A phenylalanine stands out near one edge of the helical binding site on this bacterial protein, a putative pterin-4-alpha-carbinolamine dehydratase. Beside it runs a strip of small and aliphatic side chains, bordered by polar and charged ones. The binder was a helical miniprotein of 91 residues. All structures here were predicted, and every verdict on binding was computed from their interfaces, not measured.

Target sequence: MQTQSARLSDEEIQVRLLGISDWQLERGELQSTFSLASFPQAIFFVDAIAHIAEVEQHHPDIGIAYDKVTLRIATHSAGGITEKDFKLARRVNQLWQVLSAL

Starting binder: DEEIKMSRNIKELAEKIADALENMPPEEAKRIIKNAVEKFEDEDDVISFLIYLIALLIKGFGGMDKEKARRLLNIAFSVLQEYLKRKKEKQ

In silico complex, binder last:
Amino acid sequence: MQTQSARLSDEEIQVRLLGISDWQLERGELQSTFSLASFPQAIFFVDAIAHIAEVEQHHPDIGIAYDKVTLRIATHSAGGITEKDFKLARRVNQLWQVLSAL
Amino acid sequence: DEEIKMSRNIKELAEKIADALENMPPEEAKRIIKNAVEKFEDEDDVISFLIYLIALLIKGFGGMDKEKARRLLNIAFSVLQEYLKRKKEKQ
């Protein structure tokens, strides 16, 4: 029933990870940790991610530890990683690439 | 080459808008952001523009009043949400 996005094979996942170098596969989830310049910036980063998730209709697990934000993305209904997970990660990377460039 | 030029245009416009917003009242910001969005026809370009703008506003907090920065971010978020709502309502 949950076939809107097909579960990716391990090989397909590894190939796609090459395009988002800030991410890795941890315990069956796409995971990345971002270090912001301050706690308020970390909170704004999370707020932006929440809006991106609503746009993509796909939501990450979000952890905040002071100035560090950890995201974990998977498609539980598909039993693994799908293209939706990578699309969300790529949008987060667009945001991060601008924030980290300076 | 065309995609590369469009990507540069998106980043350049976002930077121009962010610089302008630092020096103006937040109540004018929504109009200016919406006018900038109208320059793009492709949905991915609109979303990319807004994401870049949001990132620049987040980074600019150190030189901008915190209340103003929060208001500008909320305005940029609302433009993004309104844009996608209109696209879904149009078949």

The binder's helix 3 lay along the target's Arg91, Gln94, Leu95, Val98 and Leu99, while helix 4 ran from that phenylalanine, Phe44, past the target's His51 to Val55. Each round introduced mutations into the running best, beginning with this design.

Round 1 made S7E in the binder's helix 1, and predicted binding improved greatly. Ser7 had made no steady contact, and Glu7 only grazed the target's Gln94. Elsewhere, the binder's Lys11 and Tyr52 gained hydrogen bonds to target Gln97 and Gln94, respectively, while its Lys59 left target Leu102 and bonded to the backbone of Ala101. The benefit was probably indirect, through a change in how the binder sat. This became the running best.

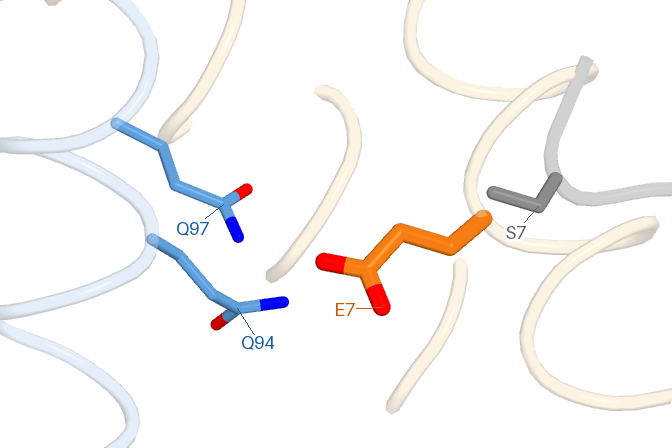
S7E near the target's Gln94 and Gln97, with the old side chain gray, the new one orange and target residues blue. Each close-up shows one of several predicted models, with close polar atoms joined by dashes; the description keeps to bonds found in a majority of the models.

Round 2 combined D44E, A55G and L56A in helix 3, and computed binding fell sharply. The complex could no longer be modelled reliably. The binder's Asp44 had formed a salt bridge with target Arg91, while its Ala55 had touched target Leu95 and Val98, and its Leu56 had also met Val98. Lengthening the acid and trimming the nonpolar surface could each have contributed.

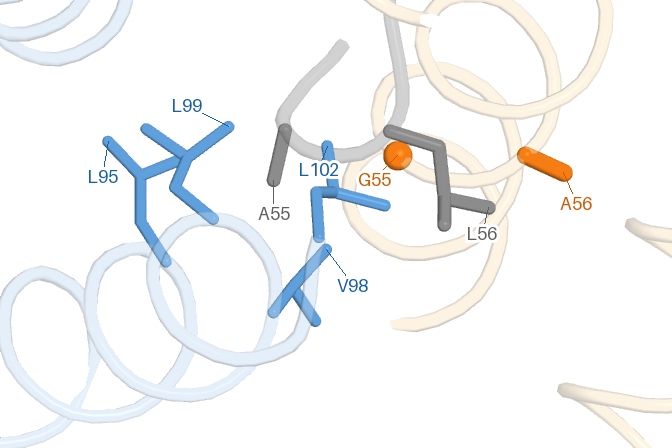
A55G and L56A beside the target's Leu95, Val98, Leu99 and Leu102.

The mutation in round 3, K59Q in helix 3, gave a much poorer predicted binder. Lys59 had rested against target Leu99 and donated hydrogen bonds to the backbone of Val98 and Ala101. Glutamine kept only the Val98 bond, and the link from binder Tyr52 to target Gln94 also disappeared. Lysine's reach and positive charge probably suited the exposed carbonyl groups at the end of this target helix.

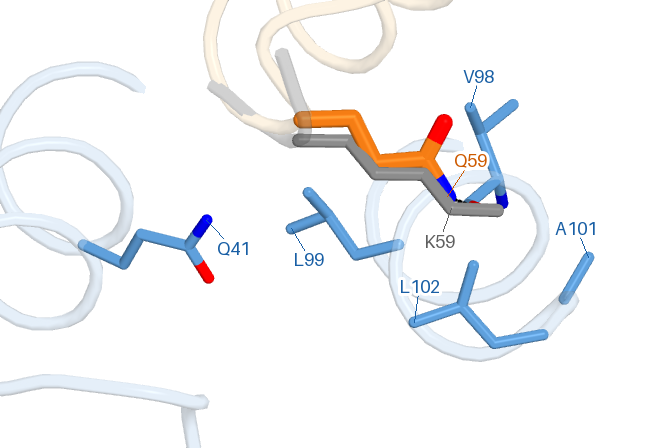
K59Q with the target's Val98, Leu99, Ala101 and Leu102.

In round 4, A55L and L80F were predicted to destabilize the complex severely, leaving no dependable binding arrangement. Binder Ala55 had sat against target Leu95 and Val98, and binder Leu80, in helix 4, against target Val55. Both replacements were greasy but larger, so crowding at either site was a plausible cause.

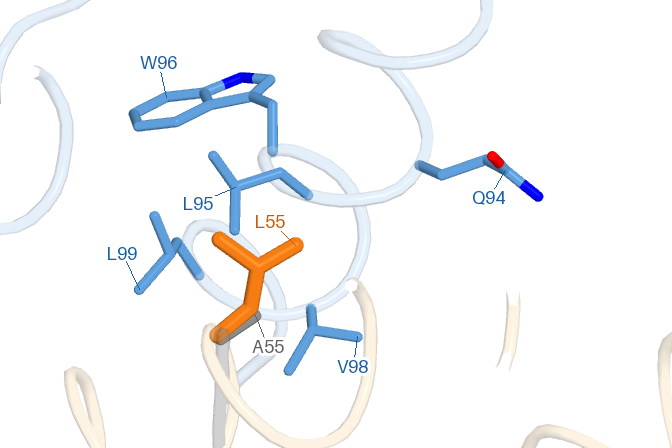
A55L, overlaid on the earlier pose, near the target's Leu95, Val98 and Leu99.

Round 5 tested L80A alone, and predicted binding was greatly reduced. Alanine scarcely reached target Val55, which leucine had covered. The binder's Leu56 and Lys59 picked up target Leu102, but its Lys11 and Tyr52 lost their hydrogen bonds to target Gln97 and Gln94. Leucine's bulk at this end of the interface apparently helped seat the whole binder.

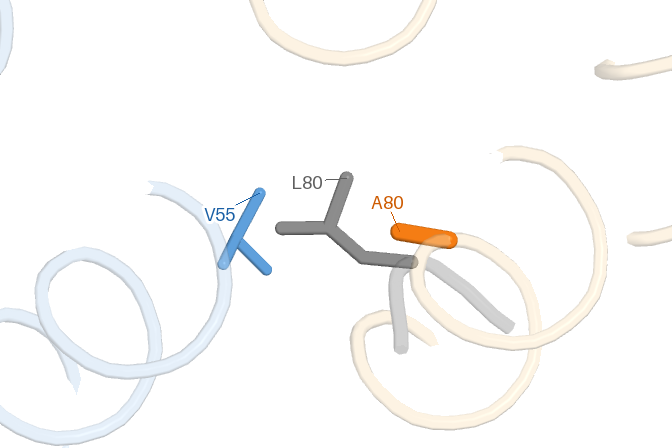
L80A and the target's Val55, with the old binder superimposed on the new pose.

L80E and L84Q, paired in round 6, were predicted to be very harmful, and the binder's placement became uncertain. Both helix 4 leucines had leaned on target Val55. A valine side chain offers no hydrogen-bonding partner, so polar replacements would probably have given up water with little in return.

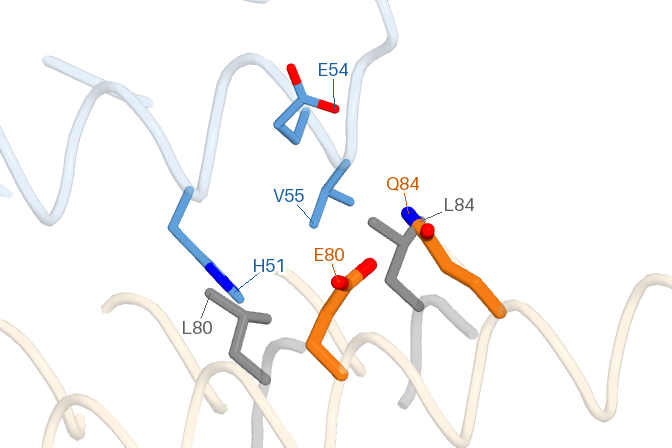
L80E and L84Q facing the target's His51, Glu54 and Val55.

Round 7 brought together D44Y, Y52W and L84M, and computed binding dropped steeply. No trustworthy model of the complex emerged. Tyrosine removed the charge that had paired with target Arg91, tryptophan enlarged the ring lying against target Gln94 and Val98, and methionine altered the shape presented to target Val55. Their effects could not be separated.

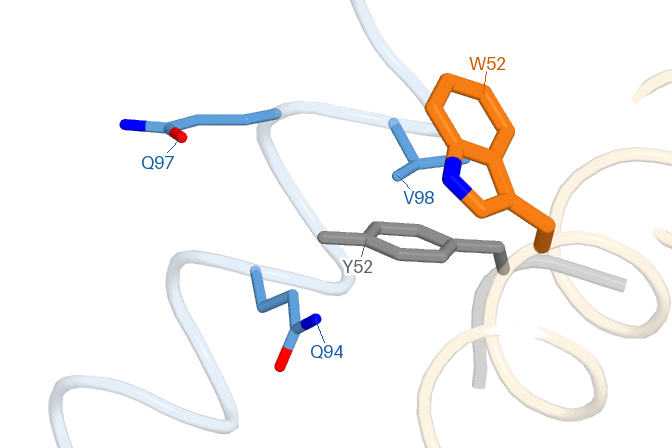
Y52W beside the target's Gln94, Gln97 and Val98.

With I54F in helix 3 and F77Y in helix 4, round 8 reduced predicted binding. Binder Phe54 met target Ala48 more fully than isoleucine had. Binder Tyr77 kept the old ring's contacts with target Asp47, Ala48 and His51 and added a hydrogen bond to the Ala48 backbone. Elsewhere, however, the binder gained contact with target Leu102 but lost hydrogen bonds to Gln97 and Gln41, along with Tyr52's packing against target Gln94. Those losses may have outweighed the local gains.

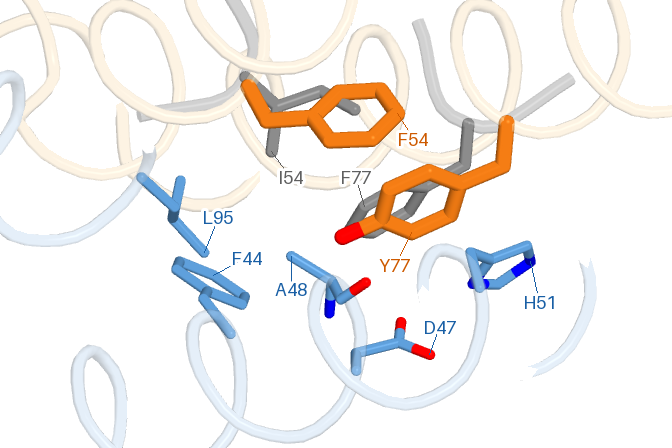
F77Y and I54F around the target's Asp47, Ala48 and His51.

Round 9 made F77N, and computed binding went down. Asparagine formed a hydrogen bond with target Asp47 and still touched His51, but no longer covered Ala48. The new polar bond seemed a poor exchange for a broad aromatic face against this helix.

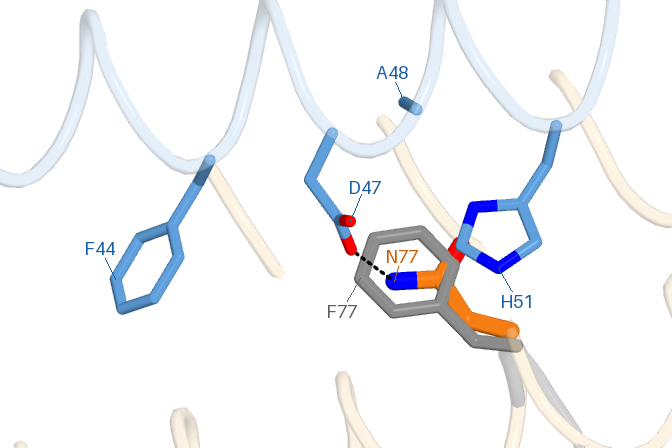
F77N with the target's Phe44, Asp47, Ala48 and His51.

Round 10 combined Y52F with F77Y and produced a better predicted binder. Binder Phe52 stayed against target Gln94 and Val98 without the hydroxyl's hydrogen bond. Binder Tyr77 bonded to the backbone of target Ala48 and lay against Ala48 and His51, though no longer Asp47. Some packing was also lost at target Gln41 and Phe44. Since F77Y had fared differently in round 8, its effect may have depended on the accompanying mutation. Both changes entered the running best.

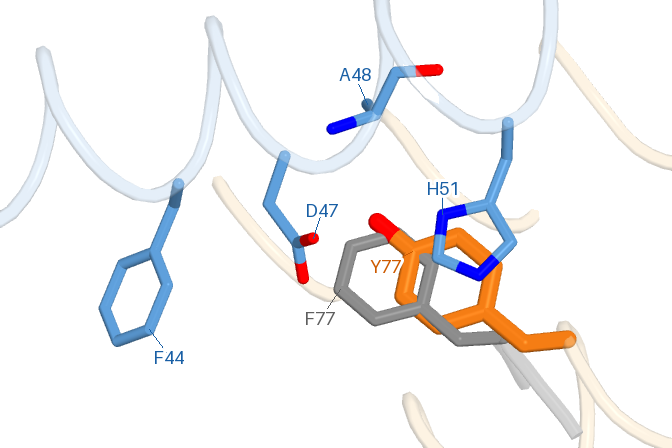
F77Y against the target's Phe44, Asp47, Ala48 and His51.

In round 11, D44Q and F52L greatly reduced predicted binding, and the model settled on no reliable orientation. Binder Asp44 had by then been forming salt bridges with both Lys87 and Arg91 of the target, which neutral glutamine could not do. Leucine also offered less surface than phenylalanine to target Gln94 and Val98. Either loss might have been responsible.

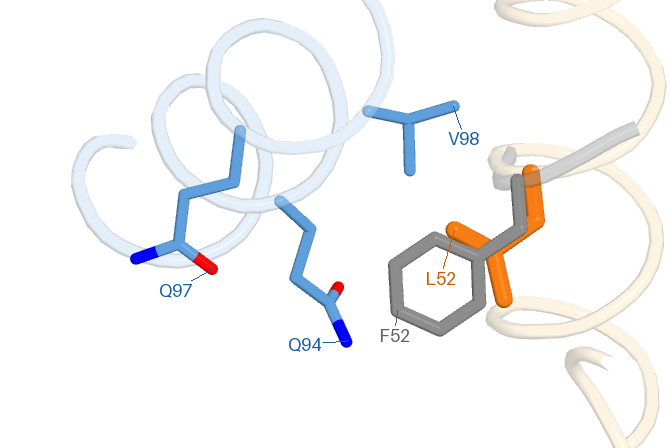
F52L near the target's Gln94, Gln97 and Val98.

A55I and Y77D, in round 12, were predicted to destabilize the complex strongly, and no convincing fit was found. Isoleucine put a branched side chain where alanine had sat close to target Leu95 and Val98. Aspartate removed the ring from target Ala48 and His51 and brought a negative charge near Asp47. Crowding, lost packing and repulsion were all possible.

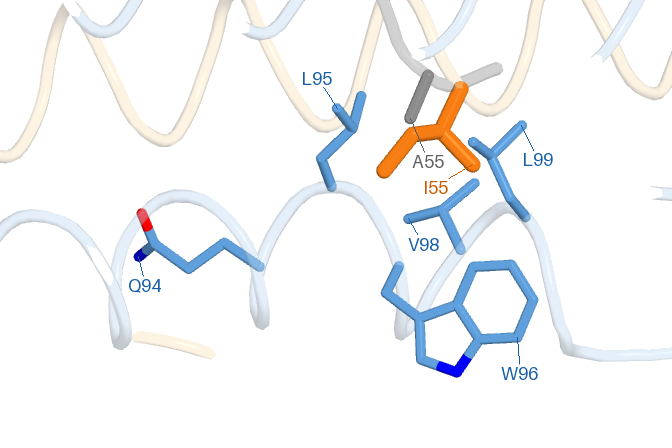
A55I, superimposed on the earlier pose, beside the target's Leu95, Val98 and Leu99.

Round 13 introduced I54F and A55G, and computed binding went up. Binder Phe54 settled against target Ala48, which isoleucine had only brushed, while Gly55 lightly touched target Leu95, Val98 and Leu99. The binder's Lys11, Ile58 and Lys59 gained packing against target Val98, Gln41 and Leu99, respectively, although Lys59 lost its bond to the Val98 backbone. Glycine may have let the helices approach while the neighboring ring filled space. Each mutation had appeared in a losing combination, so neither could take sole credit. The pair joined the running best.

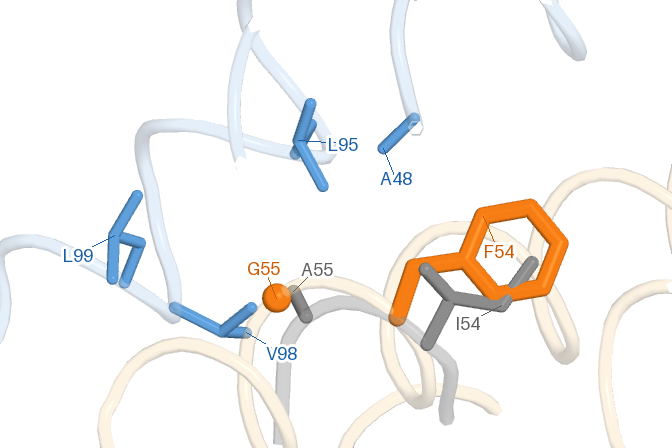
A55G and I54F among the target's Ala48, Leu95, Val98 and Leu99.

Round 14 made E7L and Y77I, which were predicted to be harmful. Binder position 7 remained on the fringe, near target Gln94. Ile77 touched target His51 but lost both the packing and the backbone bond at Ala48, and the salt bridge from binder Asp44 to target Lys87 disappeared. The result again suggested a need for a ring at position 77, though E7L may have shared the blame.

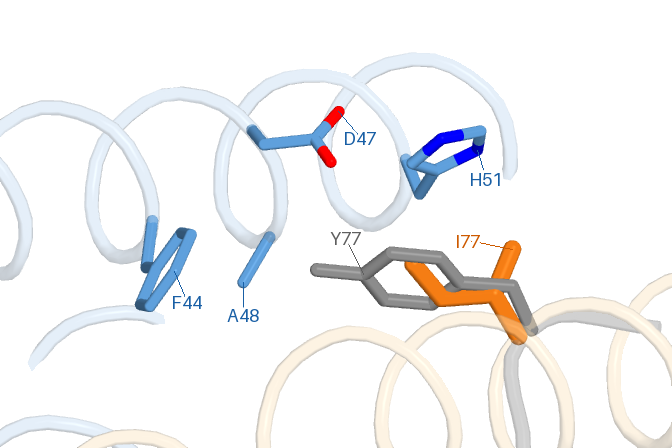
Y77I with the target's Phe44, Asp47, Ala48 and His51.

I47L and F54L, both in helix 3, made the round 15 variant a poorer predicted binder. Leu47 retained isoleucine's contacts with target Val55 and Arg91, whereas Leu54 only skimmed target Ala48 and Leu95. Weaker coverage of Ala48 was the visible difference, although the changed branching at binder position 47 could also have mattered.

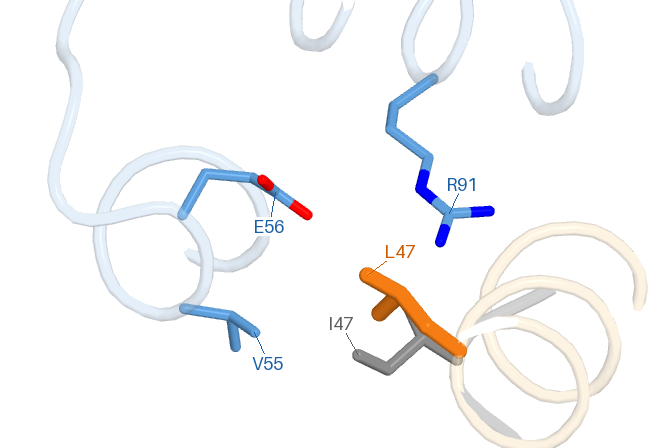
I47L beside the target's Val55, Glu56 and Arg91.

Round 16 combined E43P, A69L and Q81H, and predicted binding improved. Pro43, near the start of helix 3, made no steady contact, like the glutamate before it. In helix 4, Leu69 reached target Phe44, which alanine had not, and His81 formed a hydrogen bond with target His51, which glutamine had only grazed. The binder's Lys66 also met Phe44, its Phe61 reached target Pro40, and its Lys11 regained the bond to target Gln97, while the salt bridge to target Lys87 was absent. Enclosing the target's aromatic ring plausibly helped, but no mutation was isolated. All three were carried into the running best.

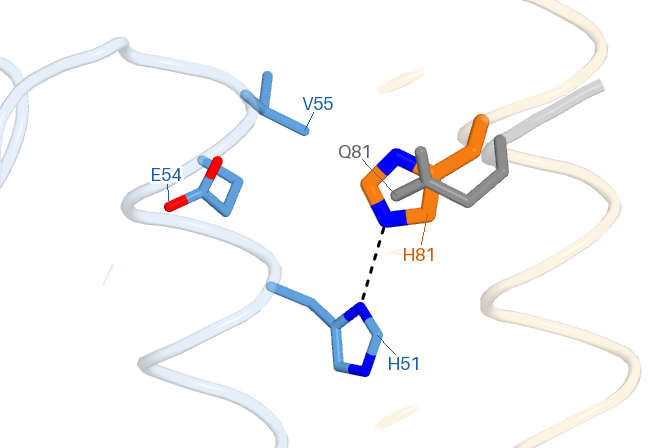
Q81H near the target's His51, Glu54 and Val55.

In round 17, M24L and F61R lowered computed binding. Binder position 24, in a loop, had no steady target contact with either side chain. Phe61, in helix 3, had nestled against target Pro40 and Phe44, whereas arginine made no lasting contact. Losing this nonpolar cover was the likelier explanation.

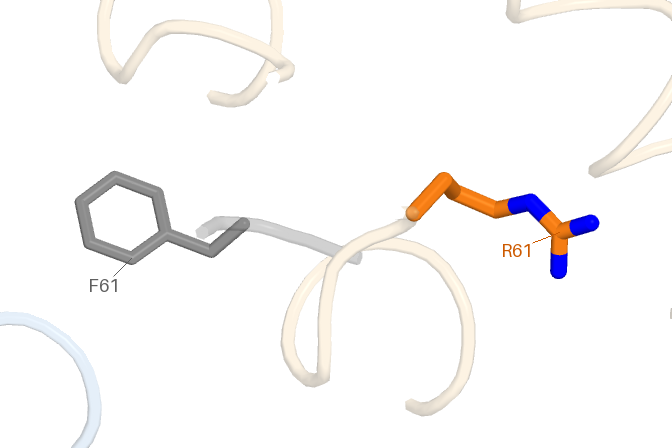
F61R, with the old binder overlaid on the new pose and no target residue close enough to be drawn.

Round 18 made N23K, E41G and I47T, and predicted binding was greatly reduced. The binder's position could not be established with confidence. Its Asn23 and Glu41 had made no steady target contacts, while its Ile47 had lain against target Val55 and Arg91. A smaller, polar threonine may have weakened that packing, though the other mutations could have disturbed the binder itself.

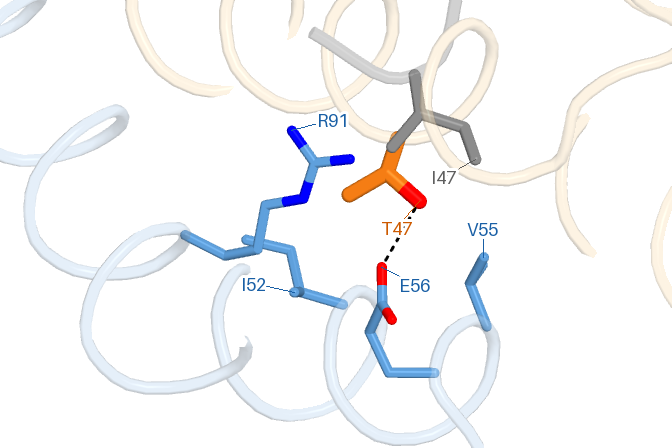
I47T with the target's Ile52, Val55, Glu56 and Arg91.

The design from round 16 was the best overall, carrying S7E, E43P, Y52F, I54F, A55G, A69L, F77Y and Q81H. It was a far better predicted binder than the starting design, with a confidently modelled interface.

Final binder: DEEIKMERNIKELAEKIADALENMPPEEAKRIIKNAVEKFEDPDDVISFLIFLFGLLIKGFGGMDKEKLRRLLNIAYSVLHEYLKRKKEKQ

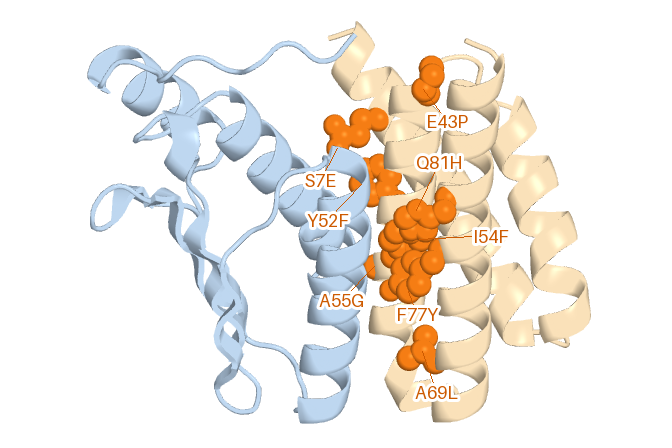
The final complex, with the target pale blue, the binder pale orange and side chains that differ from the start shown as orange spheres.

The predictions favored continuous nonpolar cover of this target. Binder Ile58, Phe61, Leu69 and Leu73 gathered around target Phe44, while binder Ile47, Leu80 and Leu84 covered target Val55. Between them, aromatic rings at binder positions 54 and 77 suited the small target Ala48. Along the other target helix, binder Ile51 met Leu95, and binder Phe52 and Leu56 met Val98, with glycine or alanine at binder position 55 apparently leaving room for a close approach.

Around this core, the preferred designs placed binder Asp44 by target Arg91, Ser48 by target Gln94, Lys11 by target Gln97, His81 by target His51, and a long, positive Lys59 at the target helix's end. Glu7 helped despite little direct contact. Single mutations argued most clearly against shrinking binder Leu80 or replacing Lys59 or the ring at position 77 with an amide. Combined mutations argued more tentatively against bulk at binder position 55, replacing Asp44, and polar side chains facing the target's Phe44 or Val55.